Substitutions in a nanobody against a Trueperella PemK-like protein

The target was a PemK-like protein from Trueperella.

Target sequence: MGAILDFLLDVFFTDDVVEGLFQRFRRAKPAKGPKKIGAYDDGAGSLITGQIVEARLKGHGKTKALVLDPHAVSLVALTDHPGPGAFELASLAATKVGRLYALPSVVYKASDSMCKPIRGQKRLPKADFERVVELIPN

Starting nanobody, numbered sequentially along the chain: QVQLVEYGGGSVQAGGYLRLSCVASGSIFLKLDMGWYRQAPGKERELVASINILWEREYADSVKGRFTISRDNAKNTVYLQMNSLKPEDTAVYYCAASRFRNRDLRYWGQGTQVTVSS

This is the structural model for those sequences.
Amino acid sequence: MGAILDFLLDVFFTDDVVEGLFQRFRRAKPAKGPKKIGAYDDGAGSLITGQIVEARLKGHGKTKALVLDPHAVSLVALTDHPGPGAFELASLAATKVGRLYALPSVVYKASDSMCKPIRGQKRLPKADFERVVELIPN
Amino acid sequence: QVQLVEYGGGSVQAGGYLRLSCVASGSIFLKLDMGWYRQAPGKERELVASINILWEREYADSVKGRFTISRDNAKNTVYLQMNSLKPEDTAVYYCAASRFRNRDLRYWGQGTQVTVSS
Repeated sequence: MGAILDFLLDVFFTDDVVEGLFQRFRRAKPAKGPKKIGAYDDGAGSLITGQIVEARLKGHGKTKALVLDPHAVSLVALTDHPGPGAFELASLAATKVGRLYALPSVVYKASDSMCKPIRGQKRLPKADFERVVELIPN
Repeated sequence: QVQLVEYGGGSVQAGGYLRLSCVASGSIFLKLDMGWYRQAPGKERELVASINILWEREYADSVKGRFTISRDNAKNTVYLQMNSLKPEDTAVYYCAASRFRNRDLRYWGQGTQVTVSS
């Protein structure tokens, strides 16, 4: 259970461990601060595992999606409609996005530019994330 | 049944670096927790680093800050970047996998030798 707190801290600083390795690979110091992150930044930062985003998926309009792999940008679609193959994410009921259902039968490939994080929305809790992954077809 | 094949072992001098890779097959990689273990002669196999399906990482204290585990799910591969190598890092390194739901069942690769000379 302490791993969740360590996970959050480590996720934001994953590449910081690599920076201590500069003895062999000199690189220019970055300009101060990250690049522009404004009030309306459609190119916002890196995705993280378990994040809920709005995404444009092939064959769909805008839809909510769960980030399985932030590097390959692998997604599972989320719907507000119960039905066959839909797995309820009850933990979301009290959150900004509300009650949603995962559709794990298809894993979609996208890119960062196709995804917009939902401001103020917490990541899917670990237990629900693991259940969604379990339901992905083998 | 999960099959694991390690690559990238070898000999380097102290202060050097190596990158190990492990390619997995036989199960959907998105469902696998991955890890690297090592065993020096006369010692028990010990965890070096792990990365689970949530990208949560764990490191042995002896390698923290020097080693970095990562995964590429599109290539079914887990990596271990080993920097600032020391002679005490000399061991056979094993890739390991388990399903998050059945973590008592662990699969092992054949191992790859890493030798760090003074």

All structures and binding effects here were predicted by computation, and none was measured.

Trial 1 made I53V/E56P in the nanobody's CDR2. Ile53 had rested against target Phe129 and Val133, and Glu56 had formed a salt bridge with target Lys126. The variant ranked far lower than the starting design, which remained the current lead. No reliable binding pose emerged. Proline removed a charge and restricted the backbone, either of which could have hurt, but its effect was not separated from the valine's.

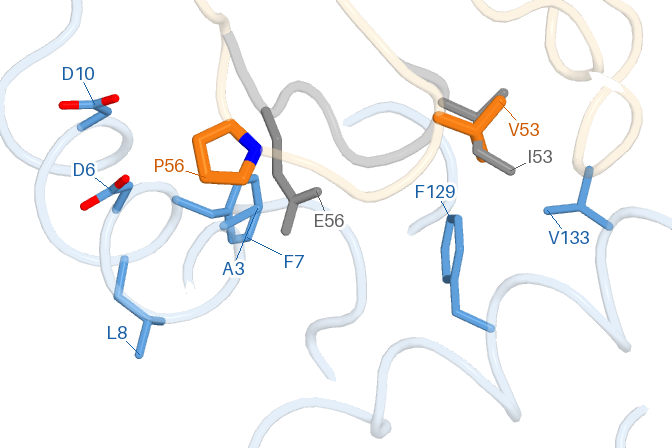
I53V/E56P near target Phe7, Phe129 and Val133, with old side chains gray, new ones orange and target residues blue. In every panel, a dashed line is a polar contact in that particular model; a bond that most other predictions lack is treated as absent in the text.

Trial 2 tried K31L/L54S. In CDR1, Lys31 had touched target Val133 and Ile136 while hydrogen bonding to Asn138 and the backbone of Glu134 and Ile136. Leu54 had lain against target Lys126 and Phe129. This pair came out far behind in the prediction and could not be placed with confidence. Leucine cannot make lysine's side-chain hydrogen bonds, and serine offers little nonpolar surface, so both were plausible causes.

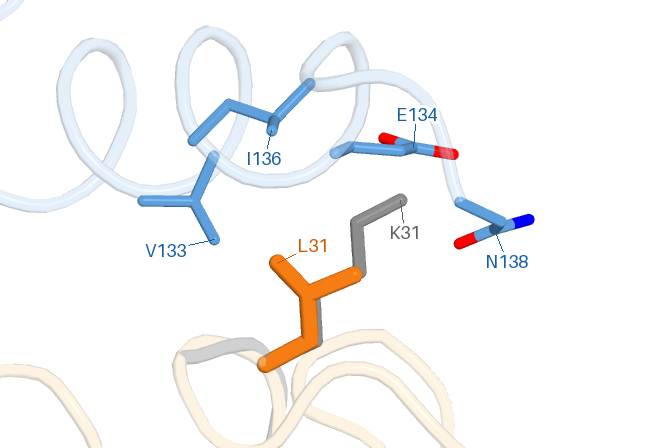
K31L beside target Val133, Glu134, Ile136 and Asn138.

Trial 3 introduced W55F/R57T in CDR2, where Trp55 had contacted target Thr49 and His71 and Arg57 had no consistent partner. The modelled interaction got stronger, making this the current lead. In a shifted pose, Phe55 lay against target Asp69, Pro70 and His71, while Thr57 stayed unengaged. Binder Arg101 lost its packing against target Glu134. The smaller ring may have fitted that target loop better, though the substitutions were only tested together.

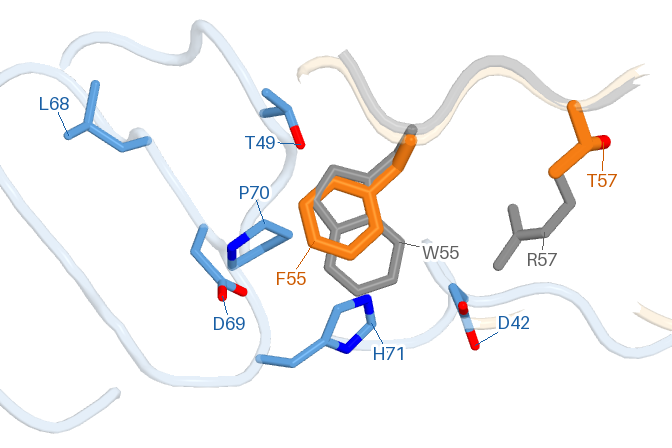
W55F/R57T with target Thr49, Asp69, Pro70 and His71.

Trial 4 was R101S alone, replacing a CDR3 arginine that still formed a salt bridge with target Glu134. It ranked higher and was carried forward. The pose moved, and Ser101 made no lasting contact. The contacts did not explain the gain, although an exposed salt bridge can cost about as much in desolvation and lost flexibility as it returns.

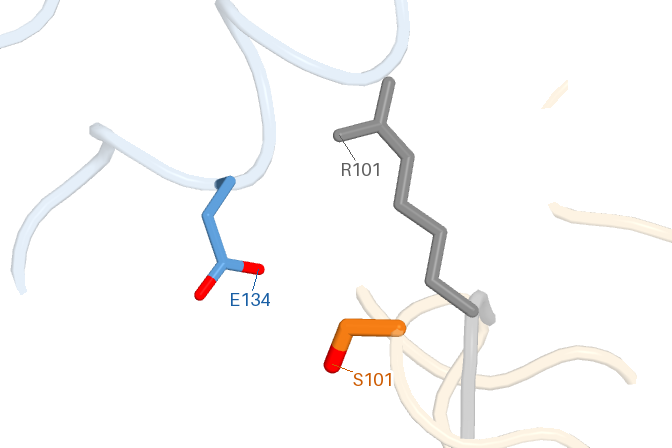
R101S next to target Glu134.

Trial 5 combined F55L/T57I/Y59R in CDR2. Of the old residues, only Phe55 had engaged the target, at Asp69, Pro70 and His71. The modelled interaction became much weaker than the current lead's. Leu55 only grazed target Thr49, the other two found no partner, and a shift brought binder Arg103 near the similarly charged target Lys126. Lost ring packing and charge repulsion probably contributed.

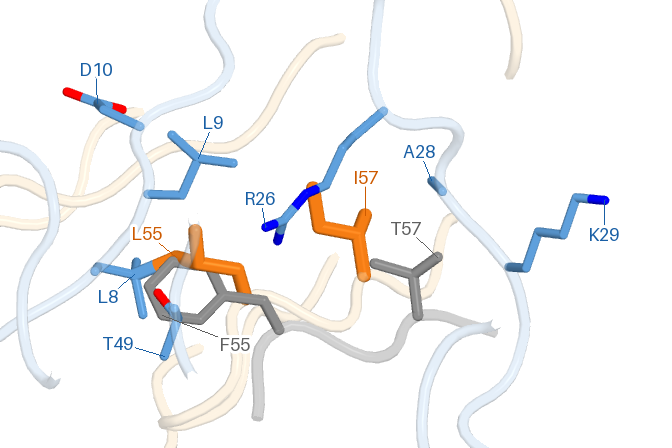
F55L and T57I with target residues including Leu8, Arg26 and Thr49.

Trial 6 made I53K/L54V. Ile53 had contacted target Phe129 and Val133, and Leu54 had touched target Thr49, Lys126 and Phe129. The variant fell far behind the current lead in the prediction, with no dependable pose. A charge facing the nonpolar side of that target helix was likely costly, and the shorter valine may have reached less of it.

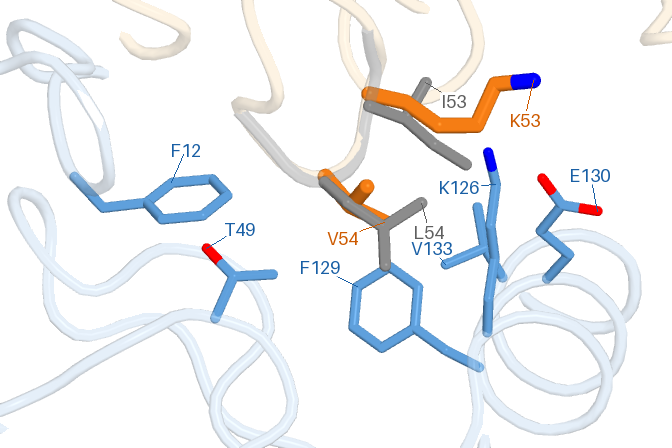
I53K/L54V near target Thr49, Lys126, Phe129 and Val133.

Trial 7 changed CDR3 with R99Y/F100V/S101R. Phe100 had covered target Glu130, Val133 and Glu134, whereas Arg99 and Ser101 had no regular contacts. The ranking was essentially unchanged, so the current lead stayed. In the adjusted pose, Tyr99 was unengaged, Val100 touched only target Glu130, and Arg101 regained its packing and salt bridge with target Glu134. Either gains and losses cancelled, or the large ring at position 100 mattered less than its contacts suggested.

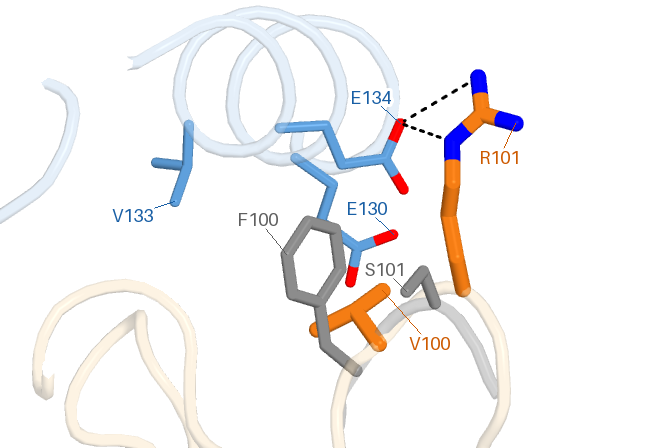
F100V and S101R beside target Glu130, Val133 and Glu134.

Trial 8 paired K31Y/Y59Q. Lys31 had been packing against target Val133, Glu134 and Ile136 and hydrogen bonding to the target's C-terminal segment, while Tyr59 had no steady partner. The design ranked far below the current lead, and its pose was uncertain. The likelier cause was at position 31, where tyrosine would be a poor stand-in for an ammonium group donating hydrogen bonds in several directions.

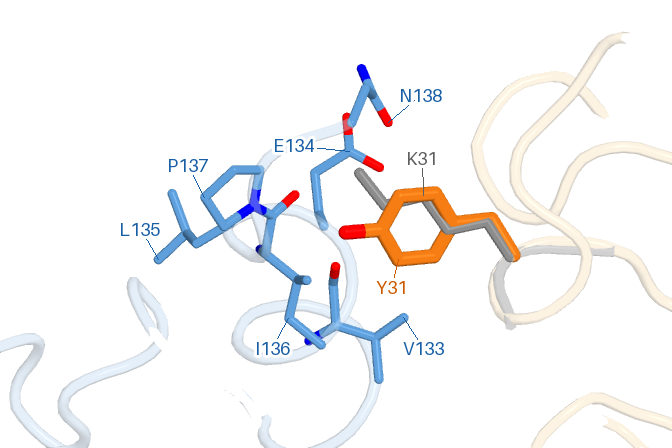
K31Y with the target segment from Val133 to Asn138.

Trial 9 tested L54Y/F55H. Leu54 had sat against target Thr49, Lys126 and Phe129, and Phe55 against target Asp69, Pro70 and His71. The modelled interaction got weaker, and the current lead was kept. The nanobody took a different pose, in which Tyr54 contacted target Lys126, Phe129 and Glu130, hydrogen bonded to Glu130 and made a backbone hydrogen bond with Thr49. His55 bonded to target Thr49 and touched Asp69, but left Pro70 and His71. The new polar contacts apparently did not make up for the packing they displaced.

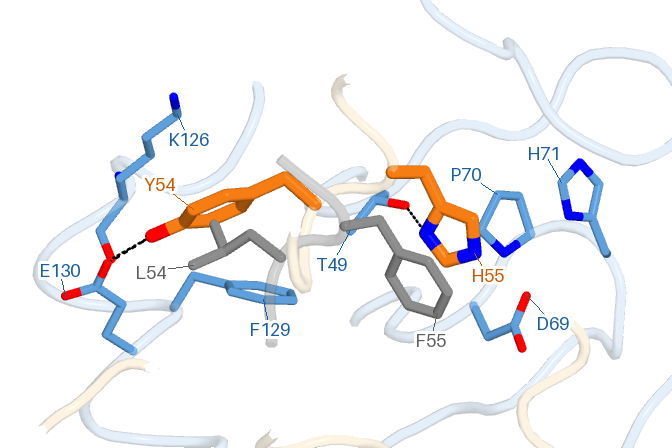
L54Y/F55H among target Thr49, Asp69, His71, Phe129 and Glu130.

Trial 10 was E56I, replacing the binder glutamate paired with target Lys126. It came out behind the current lead in the prediction. Ile56 touched target Ile4 instead, and the pose shifted so that binder Arg103 approached target Lys126. This suggested that the acid was useful both as a salt bridge partner and as a buffer between positive charges.

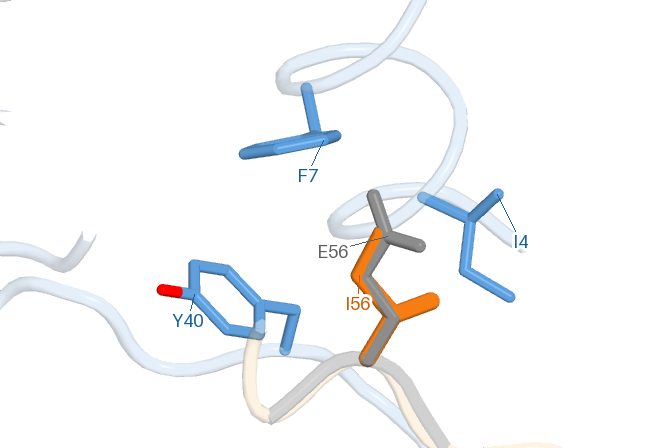
E56I with target Ile4, Phe7 and Tyr40.

Trial 11 made I53W/L54Y/F55N. Between them, these CDR2 residues had covered target Lys126, Phe129 and Val133 on the helix, along with Thr49 and Asp69 through His71. The result ranked far lower than the current lead and gave no trustworthy pose. Larger rings at 53 and 54 may have crowded the helix while asparagine gave up the aromatic packing at 55.

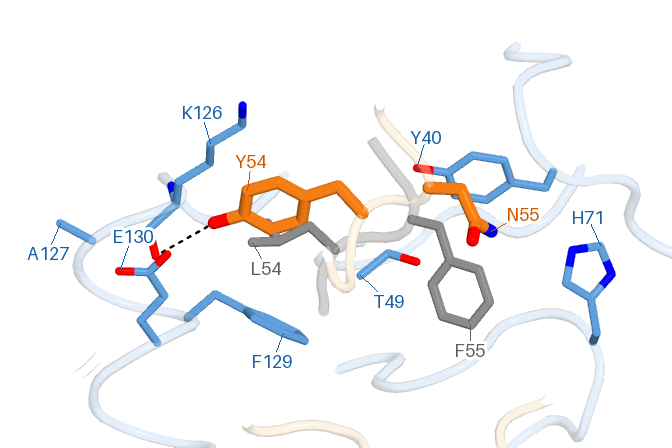
L54Y and F55N near target Thr49, His71, Lys126 and Phe129.

Trial 12 introduced K31R/I53F. Lys31 had held the target's C-terminal segment through packing and hydrogen bonds, and Ile53 had met target Phe129 and Val133. The modelled interaction was much weaker than the current lead's. Yet Arg31 kept the hydrogen bonds and added a salt bridge to target Glu134, although it lost packing against Val133 and Ile136. Phe53 touched target Lys126, Phe129 and Glu130. The shift also brought binder Ile28 against target Ile136 and Asn138, and binder Leu30 against target Leu68. These contacts did not explain so large a drop, though the bulkier side chains may have strained the fit.

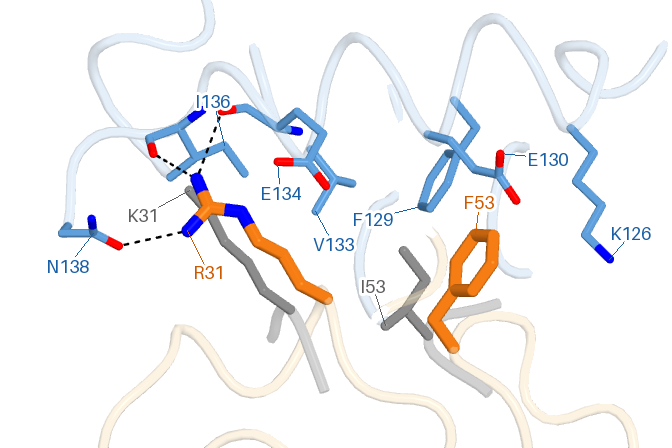
K31R/I53F with target Phe129, Val133, Glu134 and Asn138.

Trial 13 tried I28N/Y59K. Ile28 in CDR1 had only brushed target Ile136, Pro137 and Asn138, and Tyr59 had no stable contact. This design came out ahead in the prediction and became the current lead. Asn28 hydrogen bonded to the backbone of target Pro137 and rested against Asn138, while a shift settled binder Leu30 onto target Ile136. Lys59 remained unengaged, so the new polar contact at 28 seemed the likelier explanation.

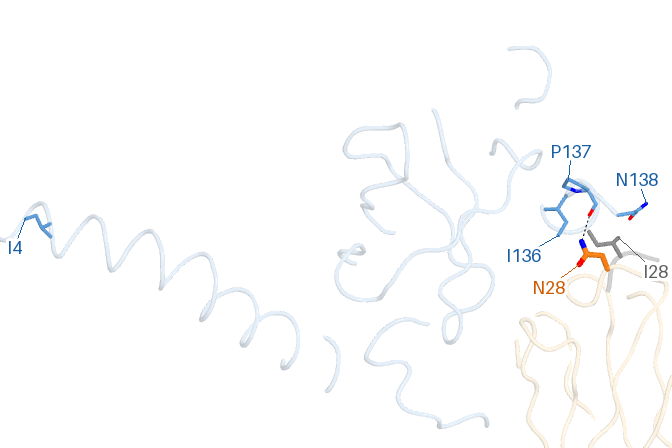
I28N beside target Ile136, Pro137 and Asn138.

Trial 14 made N28I/T57R, restoring two starting residues. Asn28 had been engaging target Pro137 and Asn138, and Thr57 had no regular partner. The variant ranked lower and was set aside. The pose moved, Ile28 made only glancing contacts, binder Leu30 left target Ile136, and Arg57 just reached target Asp41. Losing the backbone hydrogen bond and the neighboring packing probably accounted for the decline.

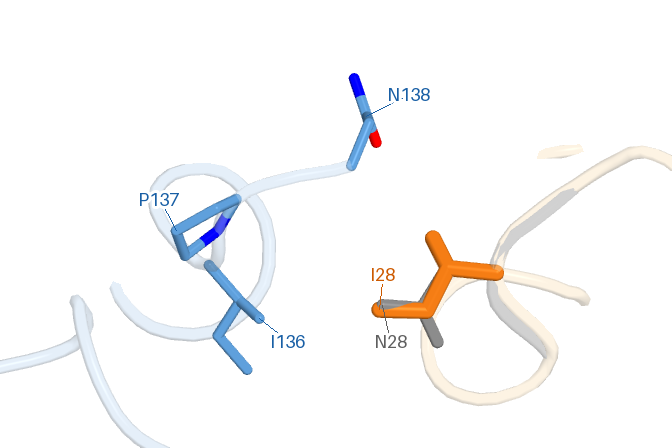
N28I beside target Ile136, Pro137 and Asn138.

Trial 15 was K31S alone. Lys31 had still been touching target Val133 and Ile136 and bonding to Asn138 and the backbone of Glu134 and Ile136. The prediction put the variant far behind the current lead, without a convincing pose. This isolated the importance of Lys31. Serine is polar, but was presumably too short to reach the same acceptors or supply the same packing.

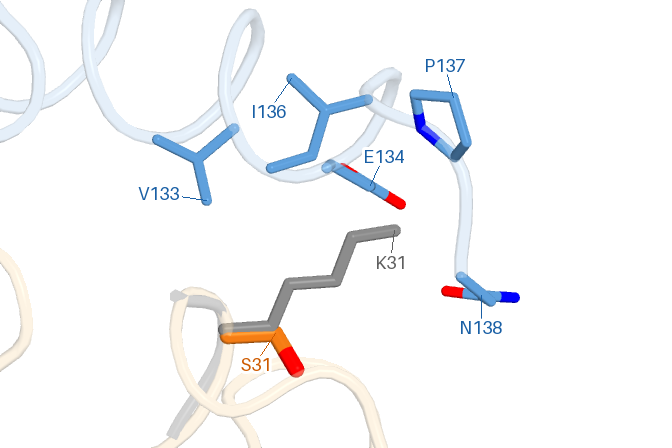
K31S with target Val133, Glu134, Ile136 and Asn138.

Trial 16 combined D33N/I53V/F100V, one in each CDR. Asp33 had no steady contact, Ile53 had leaned on target Phe129 and Val133, and Phe100 on target Glu130, Val133 and Glu134. The modelled interaction got stronger, and this became the current lead. Asn33 stayed unengaged, Val53 lightly touched target Thr49, Leu68, Phe129, Glu130 and Val133, and Val100 contacted target Glu130 and Glu134. With the shift in pose, binder Leu54 also reached target Glu130. Smaller side chains may have let the helix seat better, and removing a negative charge may have suited its acidic face, but no single substitution could be credited. Valine's acceptance here did point toward proline as the problem in trial 1.

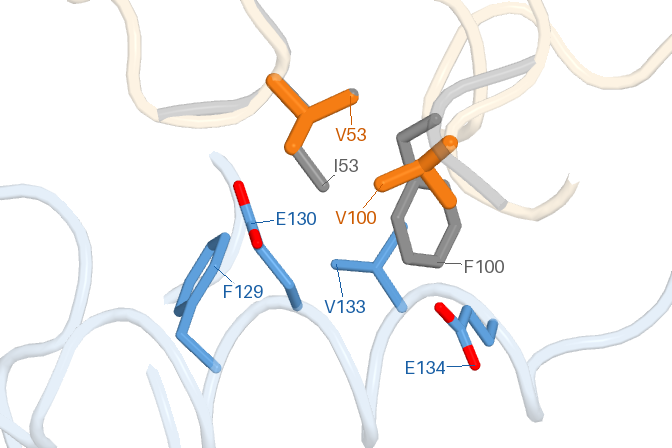
I53V and F100V against target Phe129, Glu130, Val133 and Glu134.

Trial 17 tested T57R by itself, at a CDR2 threonine with no consistent target contact. It ranked about level with the current lead, which was retained. The pose shifted, and Arg57 merely skimmed target Tyr40. Although the backgrounds differed, this suggested that position 55 had driven the result in trial 3, and position 28 the result in trial 14.

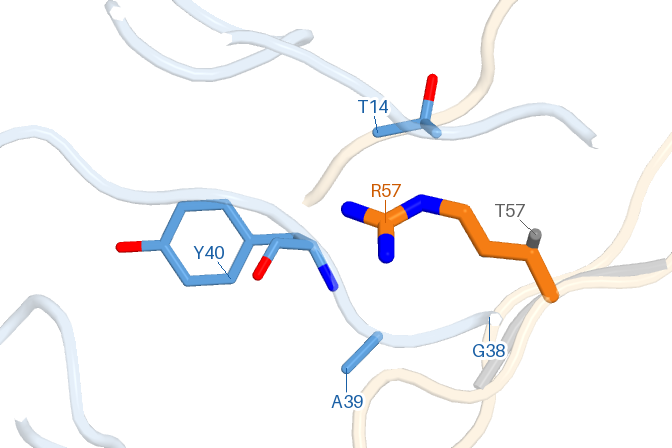
T57R near target Thr14, Gly38, Ala39 and Tyr40.

Trial 18 made V53W/F55Y/R103N. Val53 had made light contacts around target Phe129 and Val133, Phe55 had lain against target Asp69 through His71, and Arg103 in CDR3 had formed a salt bridge with target Glu130. The variant ranked far lower than the current lead, and no pose could be assigned with confidence. Crowding by tryptophan, an added hydroxyl at 55 and the missing salt bridge were all possible causes.

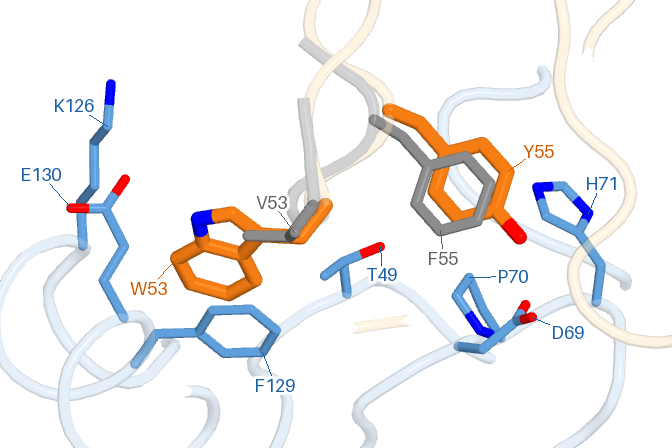
V53W and F55Y with target Asp69, Pro70, His71 and Phe129.

The best design overall was the one from trial 16, which ranked far higher than the start and had a confidently predicted interface. It carried I28N/D33N/I53V/W55F/R57T/Y59K/F100V/R101S.

Final sequence: QVQLVEYGGGSVQAGGYLRLSCVASGSNFLKLNMGWYRQAPGKERELVASINVLFETEKADSVKGRFTISRDNAKNTVYLQMNSLKPEDTAVYYCAASRVSNRDLRYWGQGTQVTVSS

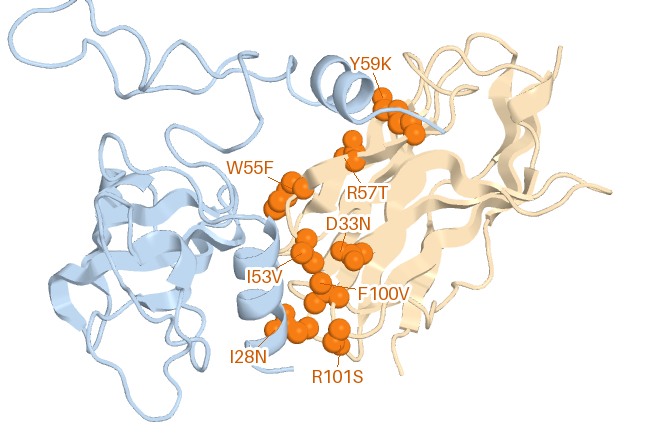
The final complex, with the target pale blue, the nanobody pale orange and side chains that differ from the start as orange spheres.

At the target's C-terminus, the predictions favored a binder with well-placed hydrogen bond donors. Binder Lys31 bonded to target Asn138 and the backbone of Glu134 and Ile136, and every variant replacing it ranked far lower, even one with arginine. Binder Asn28 added a bond to the backbone of target Pro137, with binder Leu30 packing against target Ile136.

Along the target helix from Lys126 to Glu134, they favored modest aliphatic side chains on the binder: valine or isoleucine at 53, leucine at 54, and valine at 100, where phenylalanine was also tolerated. Complementary charges accompanied these, with binder Glu56 facing target Lys126 and binder Arg103 facing target Glu130. The target's Asp69 to His71 stretch was best matched by binder Phe55, alongside an untested hydrogen bond from framework Asn73 to target Asp69. Binder positions 33, 57, 59 and 101 needed no steady contact.

The predictions argued against replacing binder Lys31 or Glu56. They also disfavored large rings or lysine at 53, changes to Leu54, and leucine or polar residues at 55, although that evidence came only from combined substitutions. Extra contacts alone did not reliably make the modelled interaction stronger.